User: What chemical problem does this site on a bacterial GP-PDE domain-containing protein pose for a nanobody?

The target: MADMKKILIGAHRGAMCHAPENSLAAFEKAIDFGTYRIECDIRQTKDGHLVMMHDASVNRTTDGTGAVAEMSLEDLKRLRLGSENVPTLAESLTCVKGRCLMLLELKDEGIAADVVRAVEAADMIGDCTLISFSEDNLLEARRANPEVLIGFFHLEPKPIDPTKVVDEFGASLLVVWPAAAQPDVIGAAKAAGLHVRCGFRDDLTYEDSVEVFQRMVDMGVDEISCGRPDWIGRMIRERHPRAS

The starting nanobody: DVQLVESGGGLVQPGGSLRLSCAASGRITRFNAMGWFRQAPGKEREFVVAITGFGRTYDAVSLEGRFTISRDNAKNTVYLQINSLRPEDTAVYYCASANGIPYRGFSDDEVIDYWGQGTLVTVSS

In silico complex, binder last:
Amino acid sequence: MADMKKILIGAHRGAMCHAPENSLAAFEKAIDFGTYRIECDIRQTKDGHLVMMHDASVNRTTDGTGAVAEMSLEDLKRLRLGSENVPTLAESLTCVKGRCLMLLELKDEGIAADVVRAVEAADMIGDCTLISFSEDNLLEARRANPEVLIGFFHLEPKPIDPTKVVDEFGASLLVVWPAAAQPDVIGAAKAAGLHVRCGFRDDLTYEDSVEVFQRMVDMGVDEISCGRPDWIGRMIRERHPRAS
Amino acid sequence: DVQLVESGGGLVQPGGSLRLSCAASGRITRFNAMGWFRQAPGKEREFVVAITGFGRTYDAVSLEGRFTISRDNAKNTVYLQINSLRPEDTAVYYCASANGIPYRGFSDDEVIDYWGQGTLVTVSS
Repeated sequence: MADMKKILIGAHRGAMCHAPENSLAAFEKAIDFGTYRIECDIRQTKDGHLVMMHDASVNRTTDGTGAVAEMSLEDLKRLRLGSENVPTLAESLTCVKGRCLMLLELKDEGIAADVVRAVEAADMIGDCTLISFSEDNLLEARRANPEVLIGFFHLEPKPIDPTKVVDEFGASLLVVWPAAAQPDVIGAAKAAGLHVRCGFRDDLTYEDSVEVFQRMVDMGVDEISCGRPDWIGRMIRERHPRAS
Repeated sequence: DVQLVESGGGLVQPGGSLRLSCAASGRITRFNAMGWFRQAPGKEREFVVAITGFGRTYDAVSLEGRFTISRDNAKNTVYLQINSLRPEDTAVYYCASANGIPYRGFSDDEVIDYWGQGTLVTVSS
């Protein structure tokens, strides 16, 4: 049996370097590039709808101004996200269902039960992992569905506390920040039975990205994410000519 | 750390049934899927079925429901019941486990963290 585990491709806000971040077009591009798990960001509108948006405001990525939490879905749908519109979570799940796995980051407090219900309604509990910087969101997600996979962010350059992360929260995924990515951190996470995902900056040159990719592979990272999942796919093919 | 040991393979007649077992040792949580792959002579290894510690299952579409997986969390064991056996089911059957992969993502053998040694099923013609 082959000993080499394939590096899995993650896409950051979809293929955000090829289409507007957190848009259906970015998700379509990520799928076309062979992405294993698409990451995206969820916020709640004033009138309670779940939409794809990284920032609390619409200012950076759209032609509008204002906070997502102060806008209705109708208001958000009038905005232009490049050549796209801001998608809802439901639209995004429909786009990706049966084609790719998703990593859903909950950006707002108190939305986890609603996110779980949307994923359940799409019959996608078996396709999604939920992650948040808010531990309360993770606990709420677990209460809403005892079987859903959750992930934990790891920002510190020291090994995880497996009692908290695995035993208390029941996490299955660790997303390790670049500043924390070092052999003892990755090794401890894998020994605790966690899947390790790391990302690198979306604005690197291809040549710099190759160096970072190789360092992550050498540390034992399972899944590597970027806004250019096509570059990761190319790096994997150059390392494993039959994988792609 | 994790070891997967299959048993129950053997020679069977067409139309018969067989039950495979996979005992796991080491750290496998209820959130981590376990499942089965198979490799027929001269073919690539293919996904058969997966199950979570909560009893959620995911089957390869081509198997037409002839394969039933179950999981006994107390014994840390998964079982594969194969019914209506056909000569094309002849293969080495591998138990598998993956960490942190939603169970519908289990279908790609490149996500698998741990493999058993395999057990041979031969369906006579």

Reply: The site mixes charged side chains, hydrophobic patches and loops with exposed backbone. A binder must cover the nonpolar parts while finding partners for the polar groups it shields from water. All structures and binding effects here come from computer modelling, not measurement. Numbering is sequential along each chain, rather than following an antibody scheme.

User: What does N99G, in the nanobody's CDR3, do?

Reply: Predicted binding is much weaker. N99 rests against target G193 and makes a backbone hydrogen bond to H195, while the glycine variant has no reliable pose. Losing the side chain probably removes packing and loosens the loop.

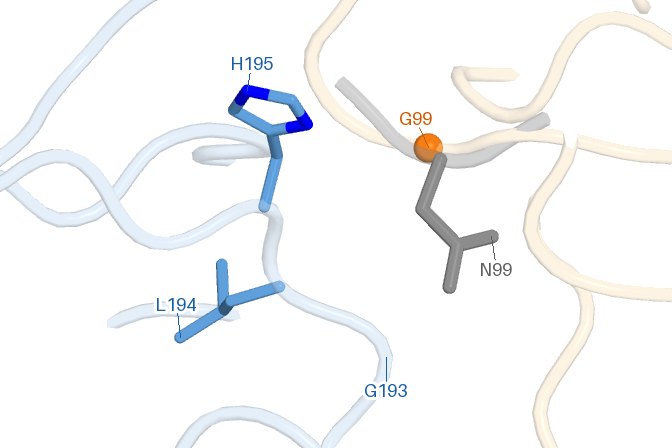
N99G near target G193, L194 and H195, with the old side chain gray, the new one orange and target residues blue. Only one of the repeated predictions is pictured each time, with dashes for its possible hydrogen bonds; a bond that most other predictions lack is treated as absent in the text.

User: And F54Y, in CDR2?

Reply: The modelled interaction gets weaker. Both rings lie against target P146 and E147, and tyrosine adds a hydrogen bond to the P146 backbone. That bond may not repay the cost of taking a hydroxyl out of water.

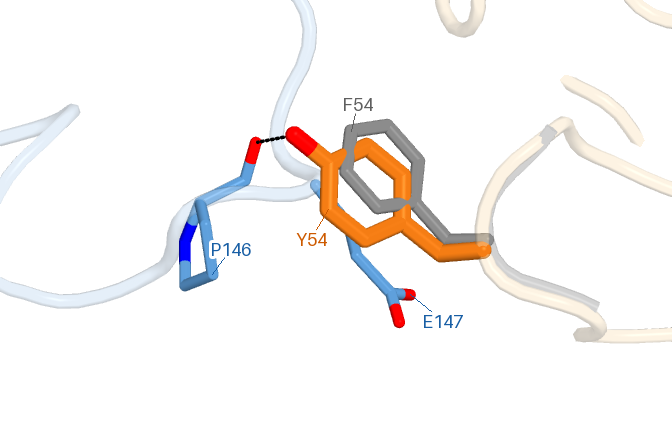
F54Y beside target P146 and E147.

User: What about I101Y, in CDR3?

Reply: Predicted binding is essentially unchanged. Isoleucine touches target Y36, whereas tyrosine reaches G126 and L149. Binder N99 trades its bond to H195 for others, and binder F31 and R56 lose some packing. Gains and losses seem to cancel, and the starting design remains the running best.

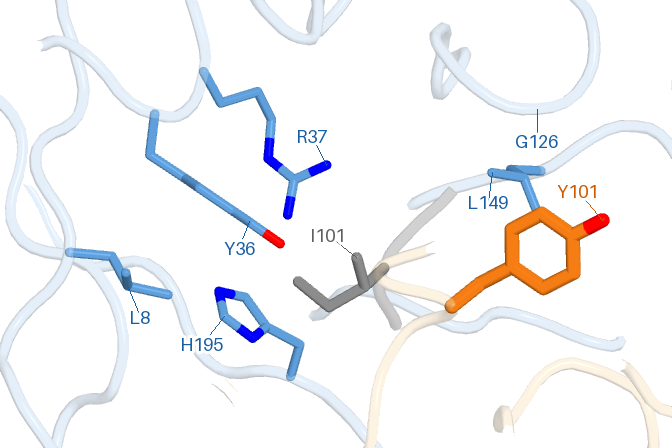
I101Y with target Y36, G126 and L149.

User: How does the neighboring G100E fare?

Reply: It is computed to be very unfavorable. The backbone of G100 hydrogen-bonds to target R37, and with glutamate no dependable pose emerges. A nearby arginine might seem to invite an acid, but there may be too little room.

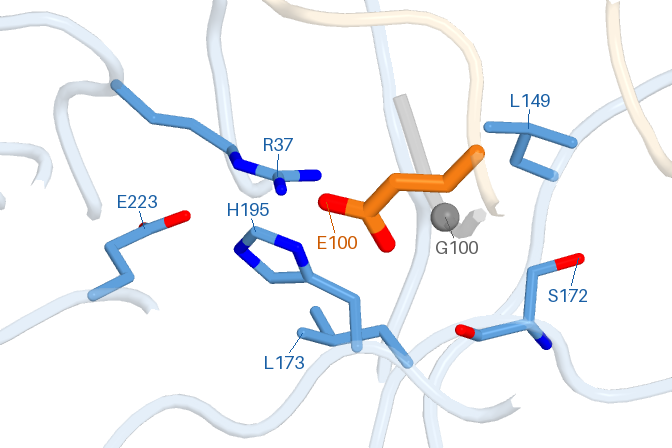
G100E overlaid on the running best's pose, near target R37, H195 and E223.

User: What happens with N99L?

Reply: The modelled interface deteriorates sharply. Asparagine's contacts with target G193 and H195 give way to an uncertain pose. Leucine is similar in size, so together with the glycine variant this suggests that asparagine's particular shape and polarity matter.

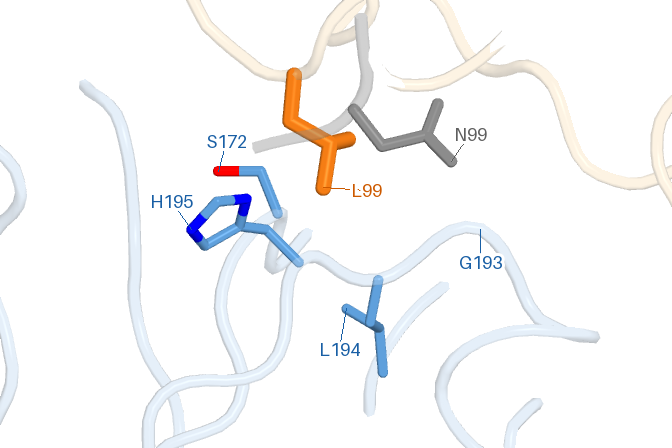
N99L near target S172, G193 and H195.

User: And D113L, toward the end of CDR3?

Reply: This variant is expected to be a much weaker binder. D113 forms a salt bridge with target K5 but also sits near the like-charged D222. Leucine removes both the attraction and the repulsion, and no convincing pose remains, so the aspartate appears useful on balance.

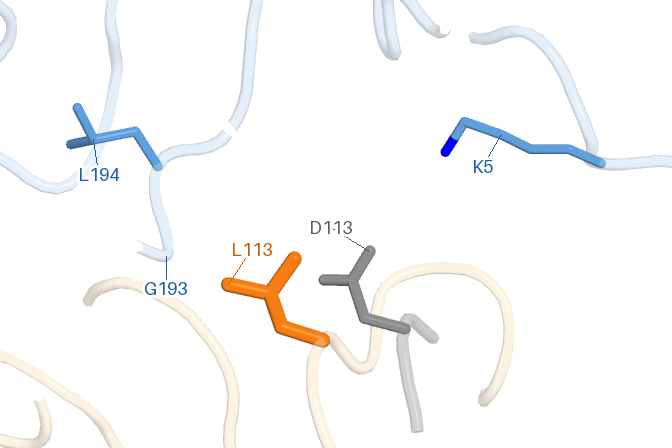
D113L near target K5, G193 and L194.

User: What does I101R do?

Reply: Predicted binding is weaker. Arginine keeps isoleucine's contact with target Y36 and adds a hydrogen bond to it. However, binder P102 loses contact with target D127, and binder R104 loses its bond to the D123 backbone. A long, charged side chain may unsettle these neighbors.

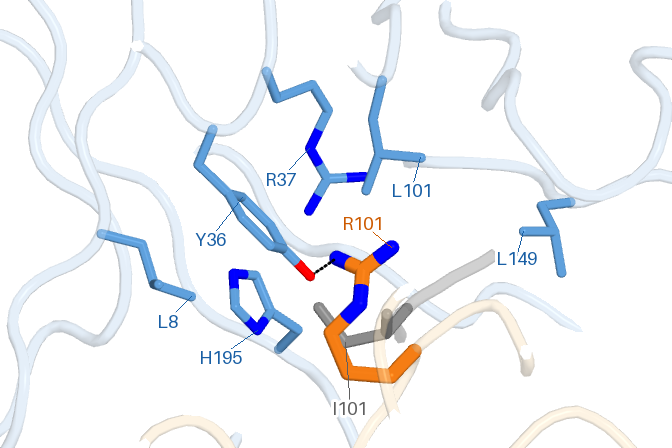
I101R with target L8, Y36 and R37.

User: And P102R, next along the loop?

Reply: The modelled interaction gets far weaker. Proline nestles against target L101, D127 and L149, while the arginine variant cannot be placed with confidence. A compact, rigid ring plausibly suits the two leucines better than a flexible cation.

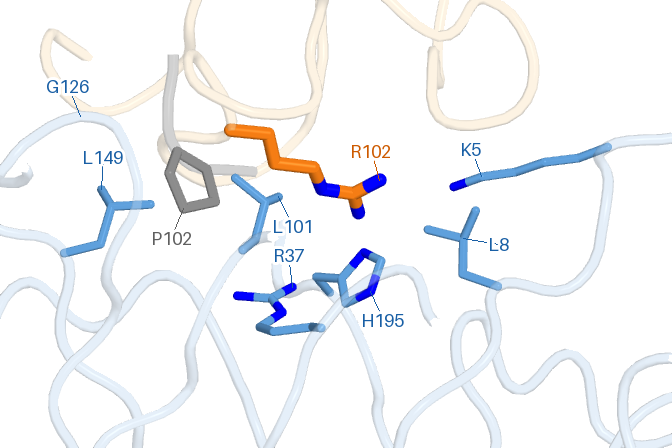
P102R overlaid on the running best's pose, near target L101, G126 and L149.

User: How about G100R?

Reply: This substitution is computed to be strongly unfavorable. Glycine's backbone bond to target R37 gives way to a poorly defined pose. Since both charges fare badly, bulk or the loss of glycine's backbone freedom is a likelier cause than the sign of the charge.

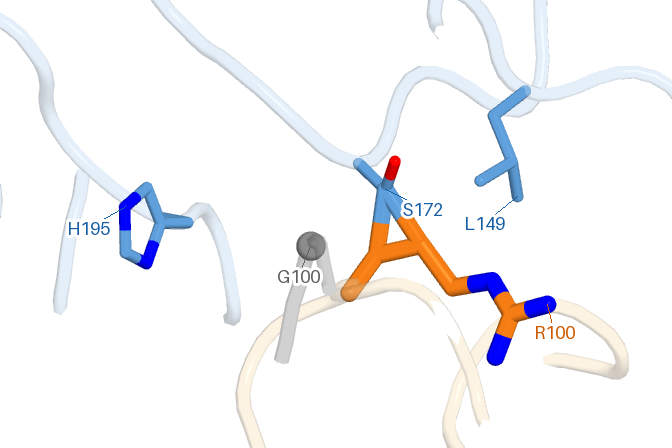
G100R near target L149, S172 and H195.

User: In CDR1, what does F31T do?

Reply: The modelled interface deteriorates. Phenylalanine spans target R142, L149 and G170, whereas threonine touches only E147 and L149. Binder G105 also loses its hydrogen bond to target Y36. Threonine seems to give up the ring's reach without enough in return.

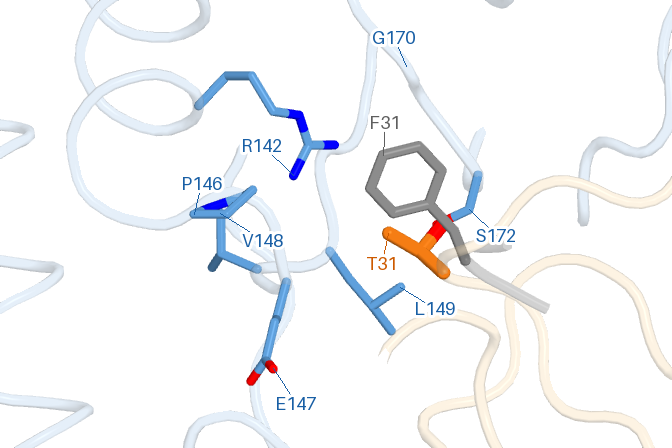
F31T with target R142, E147, L149 and G170.

User: And R104D, in CDR3?

Reply: Predicted binding is far weaker. R104 forms salt bridges with target D123 and D127, and hydrogen-bonds to the backbone of D123 and G126. The aspartate variant has no trustworthy pose, probably because it puts a negative charge against an already acidic loop.

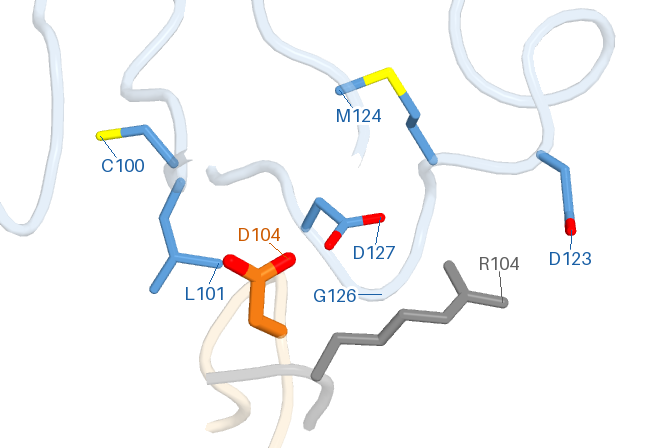
R104D overlaid on the running best's pose, near target D123, G126 and D127.

User: What about G100Q?

Reply: It is expected to be a weaker binder. Glutamine hydrogen-bonds to target R37, as glycine's backbone does, and touches H195, but binder N99 loses its own bond to H195. A neutral side chain costs less than the charged ones, yet still seems to crowd the loop.

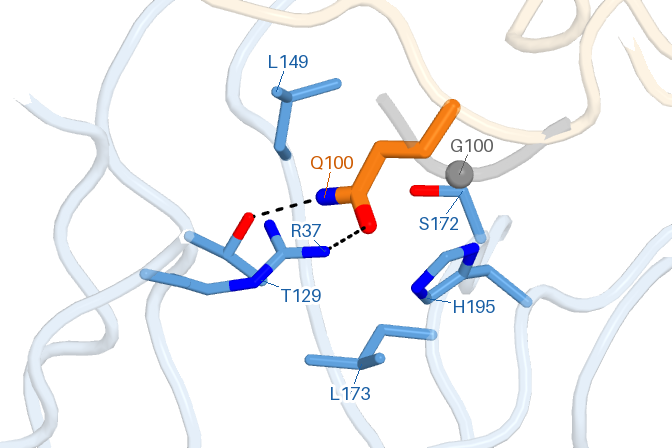
G100Q with target R37, L149 and H195.

User: How does N32L, in CDR1, fare?

Reply: The modelled interaction gets much weaker. N32 only grazes target S172 and G193, yet leucine leaves the pose unresolved. Such light contacts do not explain so large an effect.

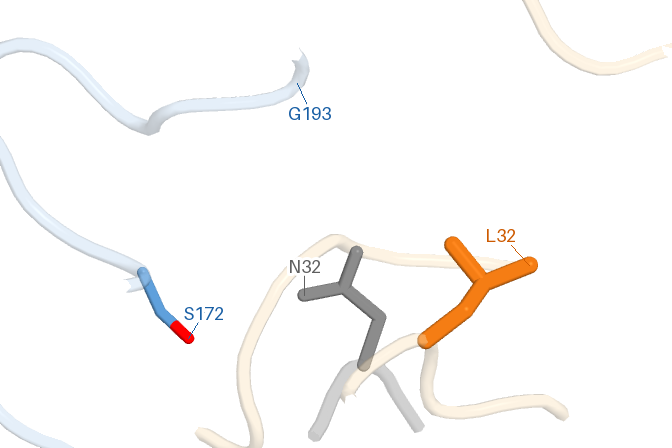
N32L overlaid on the running best's pose, near target S172 and G193.

User: What does D113P do?

Reply: It is computed to be unfavorable. The salt bridge to target K5 disappears, proline meets G193, and the nanobody shifts. Some new contacts form, but binder N99 loses its bond to target H195 and binder I101 leaves Y36. As with leucine, removing the aspartate may disturb how CDR3 sits.

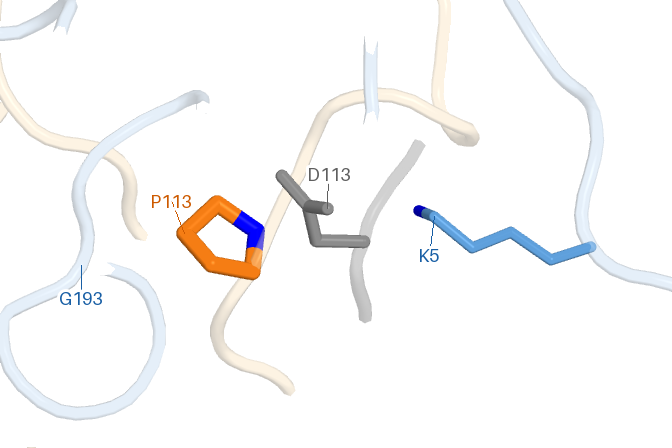
D113P near target K5 and G193.

User: And F31N?

Reply: Predicted binding is stronger, and this variant becomes the running best. In place of the ring's packing, asparagine hydrogen-bonds to the backbone of target P146, E147 and V148. Binder N32 also gains a bond to target S172. The amide apparently matches this exposed loop backbone in a way that threonine's shorter side chain does not.

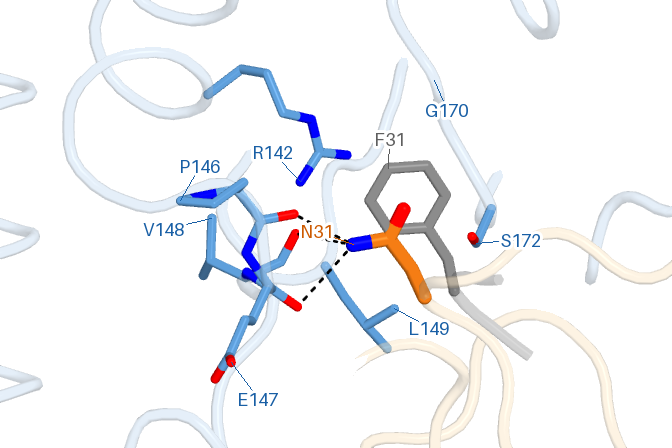
F31N with target R142, P146, E147 and V148.

User: On that background, what does F54N do?

Reply: The modelled interface deteriorates greatly, so F54 stays. Asparagine hydrogen-bonds to target E147 and the P146 backbone, but gives up the ring's packing against P146. Binder N31 loses its bond to target E147, and binder R56 its salt bridge there. Both substitutions at 54 add hydrogen bonds and fare worse, which suggests that this spot prefers a nonpolar ring.

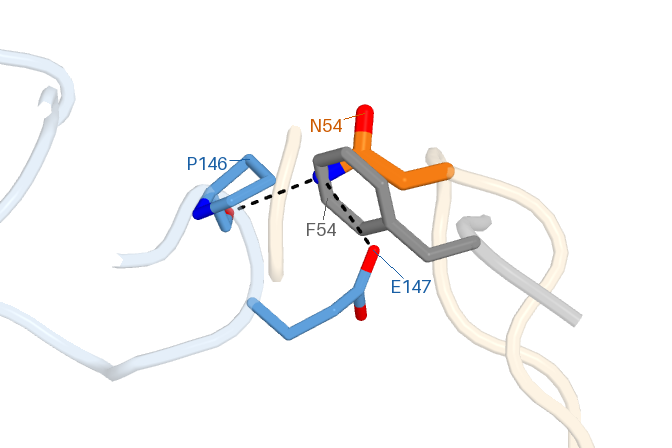
F54N beside target P146 and E147.

User: What about Y58K, also in CDR2?

Reply: The modelled interaction gets stronger, and the substitution joins F31N in the running best. Neither tyrosine nor lysine touches the target consistently. Binder R27 gains contact with target A192, but the contacts offer no clear explanation, so the effect may be indirect.

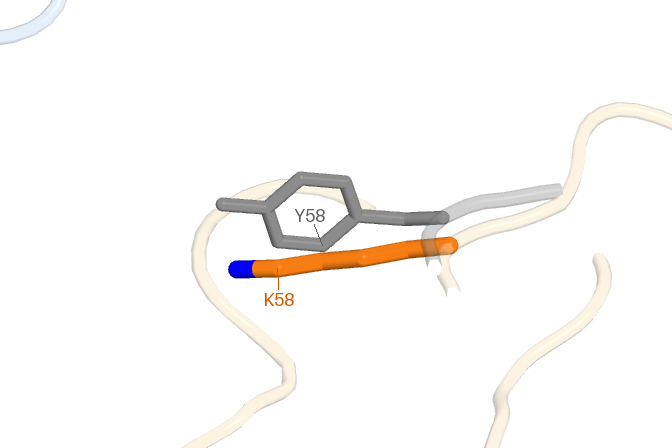
Y58K, with no target residue close enough to be drawn.

User: Which design is best overall, and what does this target want from a binder?

Reply: The variant carrying F31N and Y58K is expected to be a stronger binder than the start, and its interface is modelled with confidence.

Its sequence: DVQLVESGGGLVQPGGSLRLSCAASGRITRNNAMGWFRQAPGKEREFVVAITGFGRTKDAVSLEGRFTISRDNAKNTVYLQINSLRPEDTAVYYCASANGIPYRGFSDDEVIDYWGQGTLVTVSS

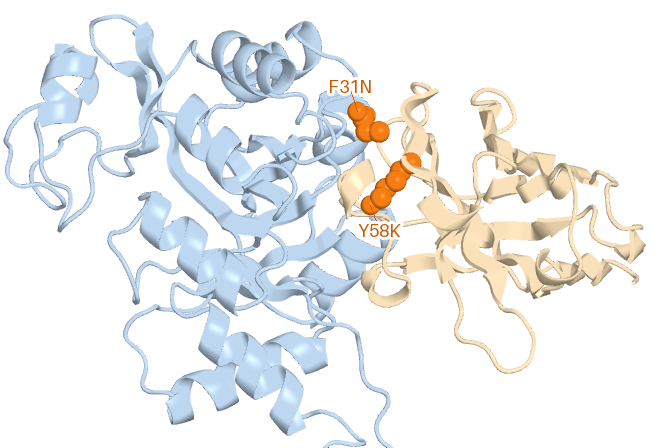
The final complex, with the target pale blue, the nanobody pale orange and the changed side chains as orange spheres.

The predictions favor keeping the binder's CDR3 core: asparagine at 99, glycine at 100, proline at 102 against the target's leucines, and arginine at 104 facing target D123 and D127. Position 101 accepts isoleucine or tyrosine better than arginine. Aspartate is preferred at 113, although its salt bridge to target K5 is absent from the final model.

In the binder's other loops, they favor asparagine at 31 to meet the backbone of target P146 to V148, asparagine at 32, phenylalanine at 54 over target P146, and lysine at 58 for unclear reasons. Binder R27, R56 and E110 form salt bridges with target D167, E147 and K6, respectively, but no variant tests them.

The predictions argue against bulk at 100, an acid at 104, leucine at 32, 99 or 113, and polar groups at 54. An extra hydrogen bond appears to help only when the surrounding interactions survive it.